User: How does this nanobody sit on its target, a creatinase N-terminal domain-containing protein from a marine sediment metagenome?

Target: MTTTRQDIRRWIIEGIERGATHVVIMCDTFDYEDYPVYIMPGEDPRDKASHENMQRPMECYDLRMDIDAQLNERRANHWDM

Starting nanobody: EVQLVESGGGLVQTGGSLRLSCTASGSPISLYRMGWYRQVPGTQYELVAGINPRGIIKYEDSVKGRFTISRDNAKNTLYLQMNSLKPEDTGMYYCAGLRKEIGSYSWGQGTQVTVSS

Reply: All structures and binding effects here come from computation, not experiment. Numbering is sequential along each chain, not by an antibody scheme.

The binder's Arg33, Arg54 and Lys100 form salt bridges with an acidic patch, target Asp28, Asp31 and Glu33. Binder Arg33, Leu47, Asn52 and Lys58 surround target Phe30, while binder Leu98 lies against target Asp28, Tyr35 and Gln55. Target Asn53 hydrogen-bonds with binder Arg33, Tyr37 and Gly97.

User: What does I51M+I56L+E101R do?

Reply: It is predicted to be helpful and becomes the incumbent, the design that later steps build on. Binder Leu56 rests against target Phe30, which isoleucine only grazed, and Met51 stays marginal. Binder Arg101 brushes target Pro36, while binder Tyr37 leaves target Met54. Better cover of the phenylalanine ring may explain the gain, but no substitution is isolated.

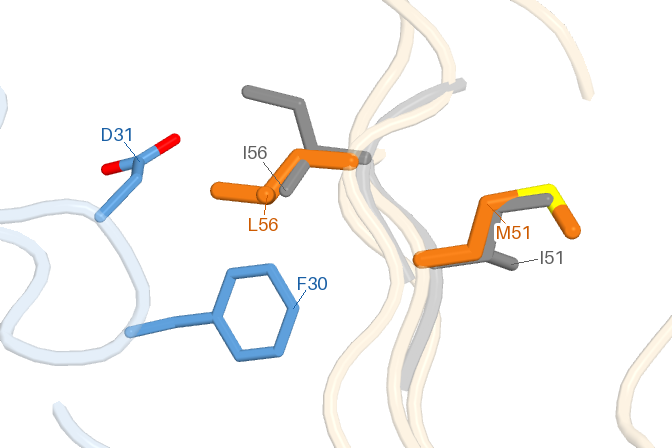
I56L and I51M near target Phe30 and Asp31, with old side chains gray, new ones orange and target residues blue. Throughout, dashed lines are the polar contacts of just the one model drawn; a bond that most other predictions lack is treated as absent in the text.

User: What about G103P?

Reply: It is expected to reduce affinity sharply. Binder Gly103, in CDR3, skims target Tyr35 and Val37; with proline, no reliable binding arrangement emerges. Proline restricts the backbone and lacks an amide hydrogen, either of which could matter beside a target strand.

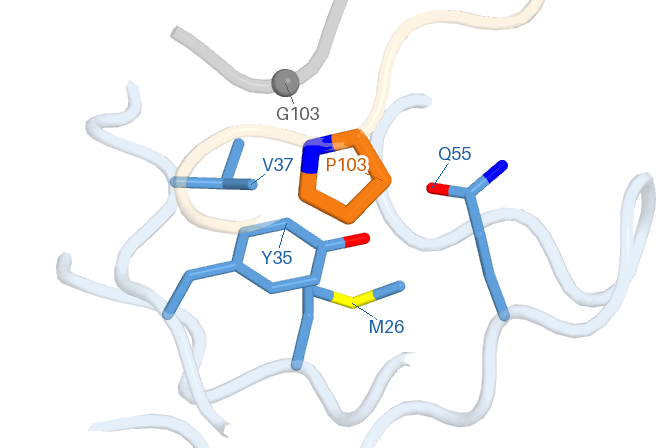
G103P overlaid on the earlier pose, near target Tyr35 and Val37.

User: And L56F+K58I?

Reply: This pair is far inferior by the score. Binder Leu56 and Lys58 both contact target Phe30, and the lysine also hydrogen-bonds to its backbone. Isoleucine cannot supply that bond and phenylalanine might crowd the site, but the variant's placement is too uncertain to tell.

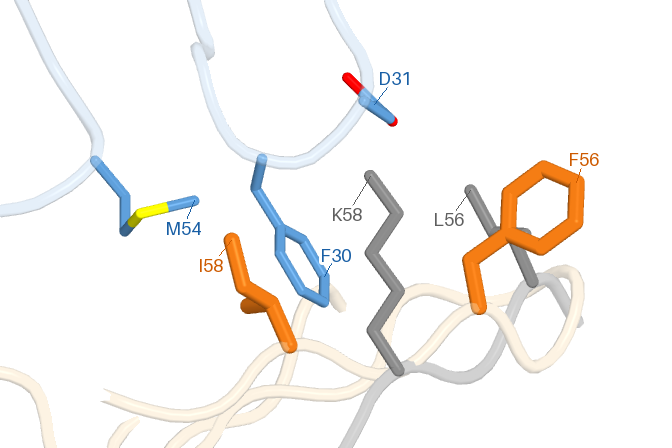
K58I and L56F near target Phe30, Asp31 and Met54.

User: How does N52L+L98M fare?

Reply: It is predicted to be very harmful, leaving no trustworthy complex. Leucine cannot reproduce binder Asn52's side-chain hydrogen bonding, which in the incumbent reaches target Asp31. Flexible methionine may also fit target Tyr35 less snugly than binder Leu98 does. Either could be responsible.

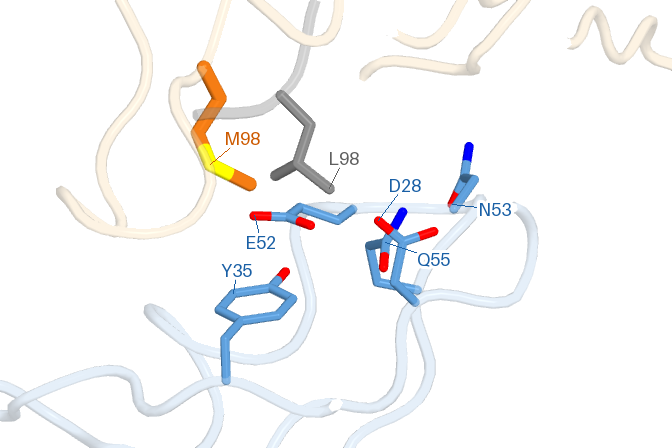
L98M near target Asp28, Tyr35 and Gln55.

User: What happens with G103L?

Reply: The step is expected to reduce affinity. Binder Leu103 settles against target Tyr35 and Val37, but binder Leu98 loses target Asp28 and Tyr35, and binder Gly97 loses its backbone hydrogen bond to target Asn53. The added bulk apparently gains local contact by displacing the rest of the loop.

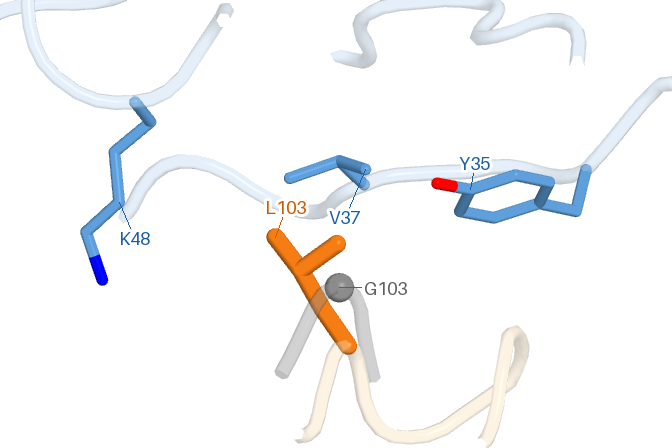
G103L near target Tyr35, Val37 and Lys48.

User: And M51L+K58L?

Reply: It is inferior by the score. Binder position 51 still only grazes target Phe30. Binder Leu58 keeps lysine's packing on that residue but loses the hydrogen bond to its backbone, which suggests, without isolating the cause, that nonpolar contact alone is a poorer fit.

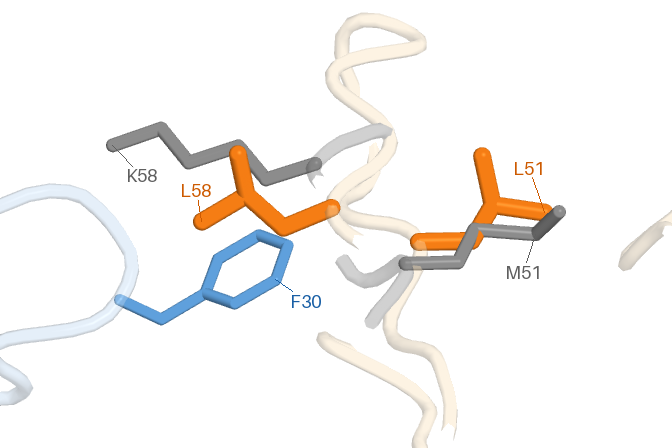
K58L and M51L beside target Phe30.

User: What does G103R do?

Reply: It is predicted to be strongly harmful. Binder Arg103 reaches target Val37 and Lys48, putting two positive charges close together. As with leucine, binder Gly97 loses its bond to target Asn53 and binder Leu98 leaves target Tyr35. Binder Tyr105's hydrogen bond to target Ser50 also goes. Repulsion probably compounds the cost of bulk.

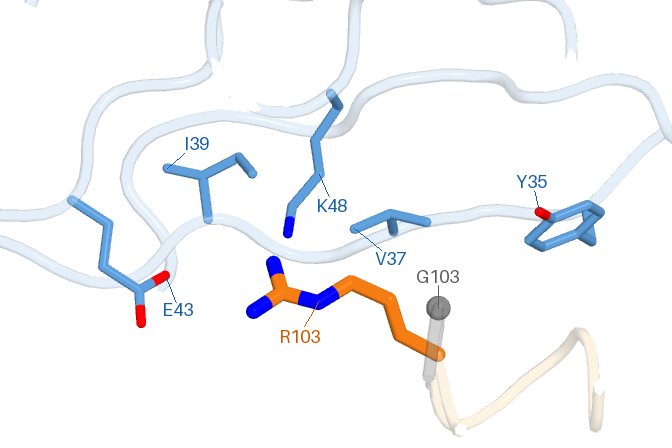
G103R near target Tyr35, Val37 and Lys48.

User: How about N52I+Y105S?

Reply: By the score it is far inferior, and the binder cannot be placed reliably. The pair replaces binder Asn52, which hydrogen-bonds to target Asp31, and removes the binder ring lying against target Ser50. Their effects cannot be separated.

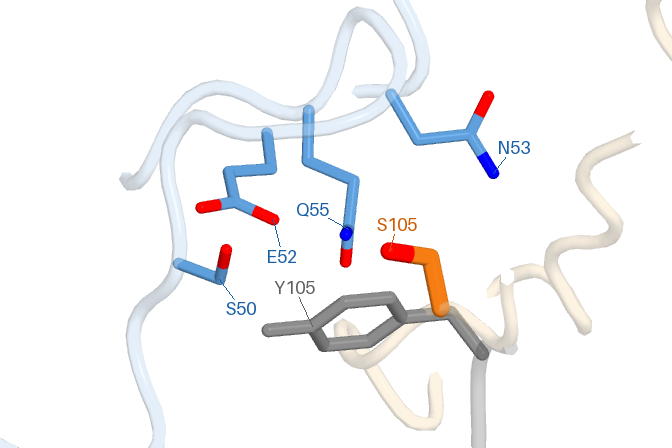
Y105S overlaid on the earlier pose, near target Ser50, Asn53 and Gln55.

User: And Y105W?

Reply: This substitution is expected to enhance affinity and joins the first three in the incumbent. Binder Trp105 gives up target Ser50 to lie against target Gln55. Binder Leu56 gains packing on target Asp31, and binder Lys100 on target Glu33, while binder Arg33 and Tyr37 lose their hydrogen bonds to target Asn53. The broader ring and new packing seem to outweigh those bonds.

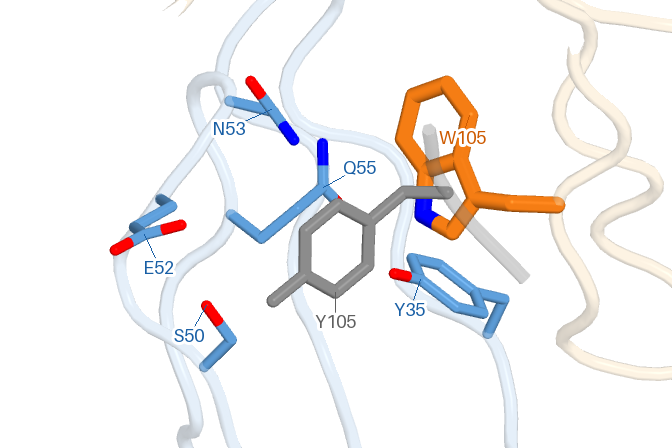
Y105W near target Ser50, Asn53 and Gln55.

User: What comes of P53V+R99Y?

Reply: It is far superior by the score and becomes the incumbent. Neither binder position contacts the target steadily, before or after, so direct contacts do not explain it. Elsewhere, binder Ile102 now meets target Tyr38, and binder Gly103 forms a backbone-to-backbone hydrogen bond with target Pro36, although binder Leu56 leaves target Asp31. One or both substitutions may reshape the loops so that CDR3 lies along the target strand.

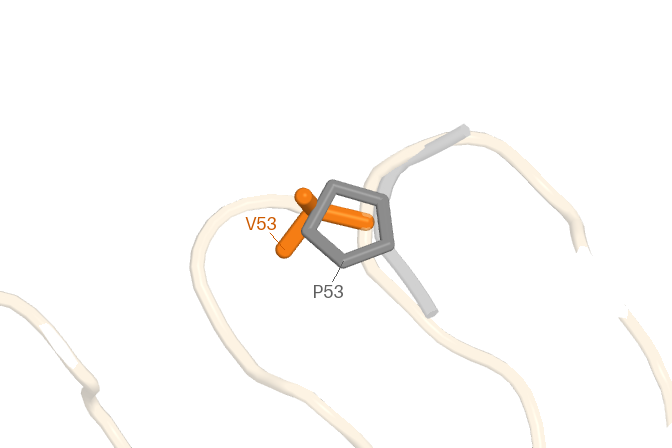
P53V, with no target residue near enough to draw.

User: What about L98I?

Reply: It is predicted to be harmful. Binder Ile98 keeps target Tyr35 but loses leucine's contact with target Asp28. The two side chains are equal in size, so branching nearer the backbone probably spoils the fit.

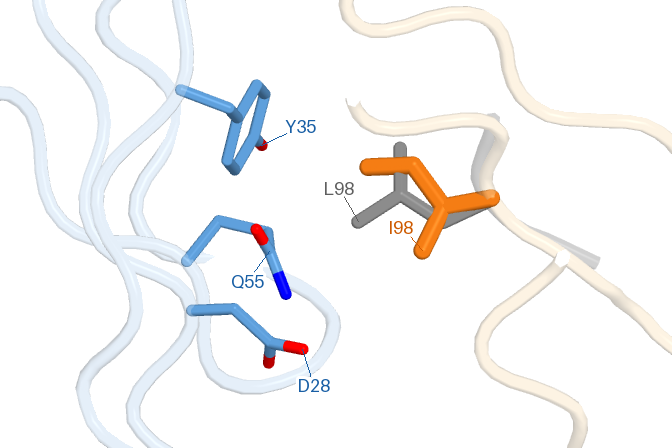
L98I near target Asp28, Tyr35 and Gln55.

User: And R33Y?

Reply: That is expected to reduce affinity greatly. Binder Tyr33 still touches target Phe30, but the salt bridge to target Asp28 disappears. Binder Leu98 and Lys100 also lose packing on target Asp28 and Glu33 respectively, while binder Tyr37 gains target Asn53. A ring seemingly cannot replace the charge here.

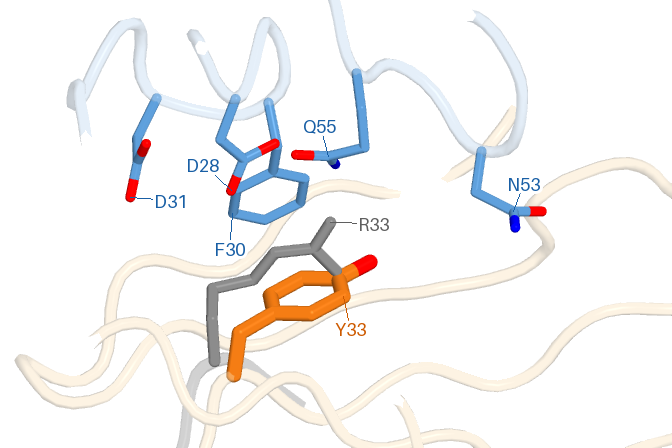
R33Y near target Asp28, Phe30 and Asn53.

User: How does R54N+K100G do?

Reply: It is predicted to be severely harmful, with no dependable docking. In the incumbent, binder Arg54 pairs with target Asp31 and Glu33, and binder Lys100 pairs with both plus target Asp28. Removing two positive charges plausibly leaves this patch poorly matched, though this step cannot apportion the loss.

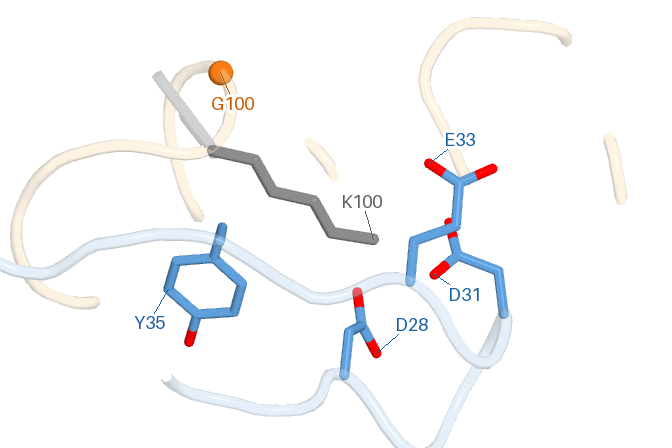
K100G near target Asp28, Asp31, Glu33 and Tyr35.

User: What about I57Y+K100H?

Reply: The variant is far inferior by the score, and its position on the target is unresolved. Binder Ile57 only brushes target Phe30, so suspicion falls on losing binder Lys100. Histidine is shorter and mostly neutral, ill suited to bridging acidic side chains, though the tyrosine could contribute.

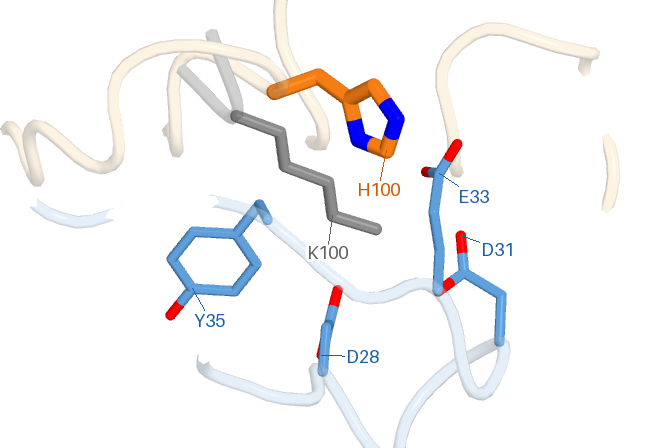
K100H overlaid on the earlier pose, near target Asp28, Asp31 and Glu33.

User: And V53S+R54N?

Reply: This is predicted to be harmless but no gain, so the incumbent stays. Binder position 53 remains off the target, and Asn54 gives up the salt bridges to target Asp31 and Glu33, while binder Tyr37 picks up target Asn53. This tolerance points to K100G as the likelier problem in R54N+K100G.

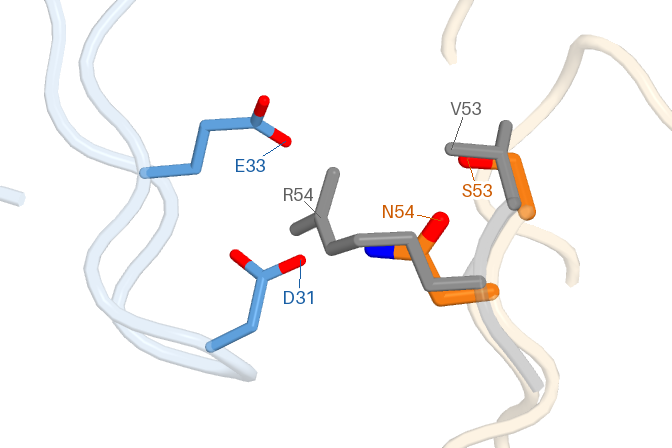
R54N and V53S near target Asp31 and Glu33.

User: What does R54Q do?

Reply: It is about level by the score and is not carried forward. Binder Gln54 makes no lasting target contact, so arginine's salt bridges appear dispensable, perhaps because binder Lys100 already engages the same acids.

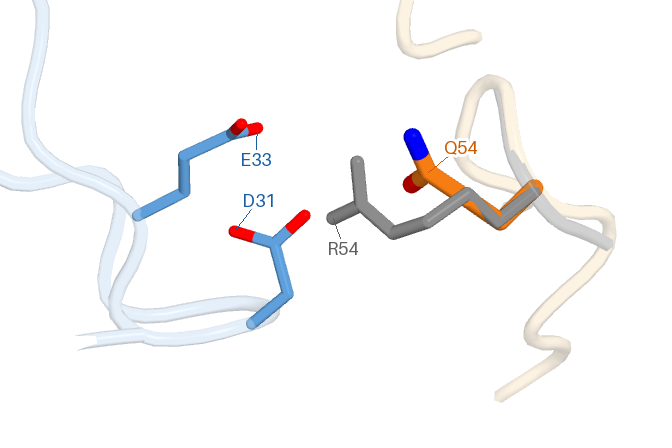
R54Q near target Asp31 and Glu33.

User: How about G50I+R54K?

Reply: The pair is expected to reduce affinity substantially. Binder Lys54 loses the salt bridges, but that loss is tolerated with glutamine, making G50I the likelier cause. Binder Ile50 only grazes target Phe30 and Met54, yet binder Arg33 and Leu47 come off that phenylalanine and binder Lys58 loses its bond to it. New contacts with target Asn53 and Met54 apparently do not compensate.

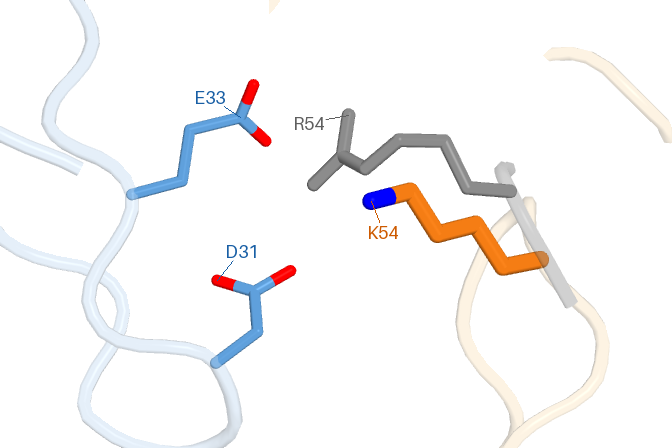
R54K near target Asp31 and Glu33.

User: Which design comes out best?

Reply: The incumbent carrying I51M+P53V+I56L+R99Y+E101R+Y105W is far superior to the start by the score, and its interface is predicted with confidence.

Final nanobody: EVQLVESGGGLVQTGGSLRLSCTASGSPISLYRMGWYRQVPGTQYELVAGMNVRGLIKYEDSVKGRFTISRDNAKNTLYLQMNSLKPEDTGMYYCAGLYKRIGSWSWGQGTQVTVSS

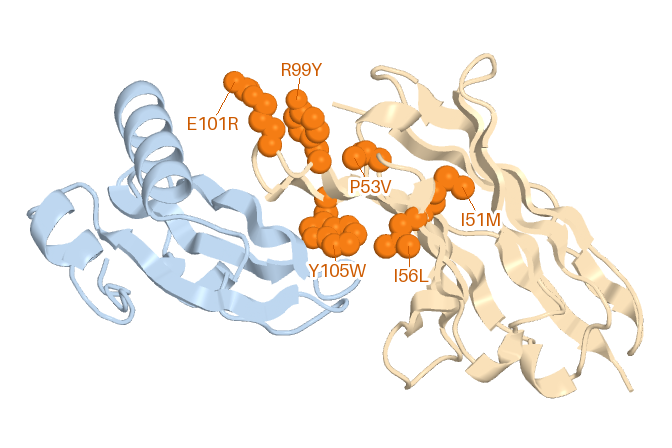
The final complex, with the target pale blue, the binder pale orange and side chains differing from the start as orange spheres.

User: What does this target want from a binder?

Reply: The predictions favor long, positive side chains at binder positions 33 and 100, facing the acidic patch around target Asp28, while binder position 54 tolerates neutral amides. Around target Phe30, they favor packing from binder Leu47 alongside hydrogen-bonding Asn52 and Lys58.

In the binder's CDR3, they favor leucine at 98 against target Asp28 and Tyr35, tryptophan at 105 against target Asn53 and Gln55, and glycine at 103, whose backbone bonds to target Pro36. Binder Val53 and Tyr99 are favored together, apparently indirectly. Binder Arg101 ends up paired with target Glu14 but near target Arg18, so its own value is unclear.

The predictions argue against bulk or proline at binder position 103, isoleucine at 98, losing the charge at 33 and, on evidence from paired substitutions, neutral residues at 100, nonpolar ones at 52 or 58, and bulk at 50.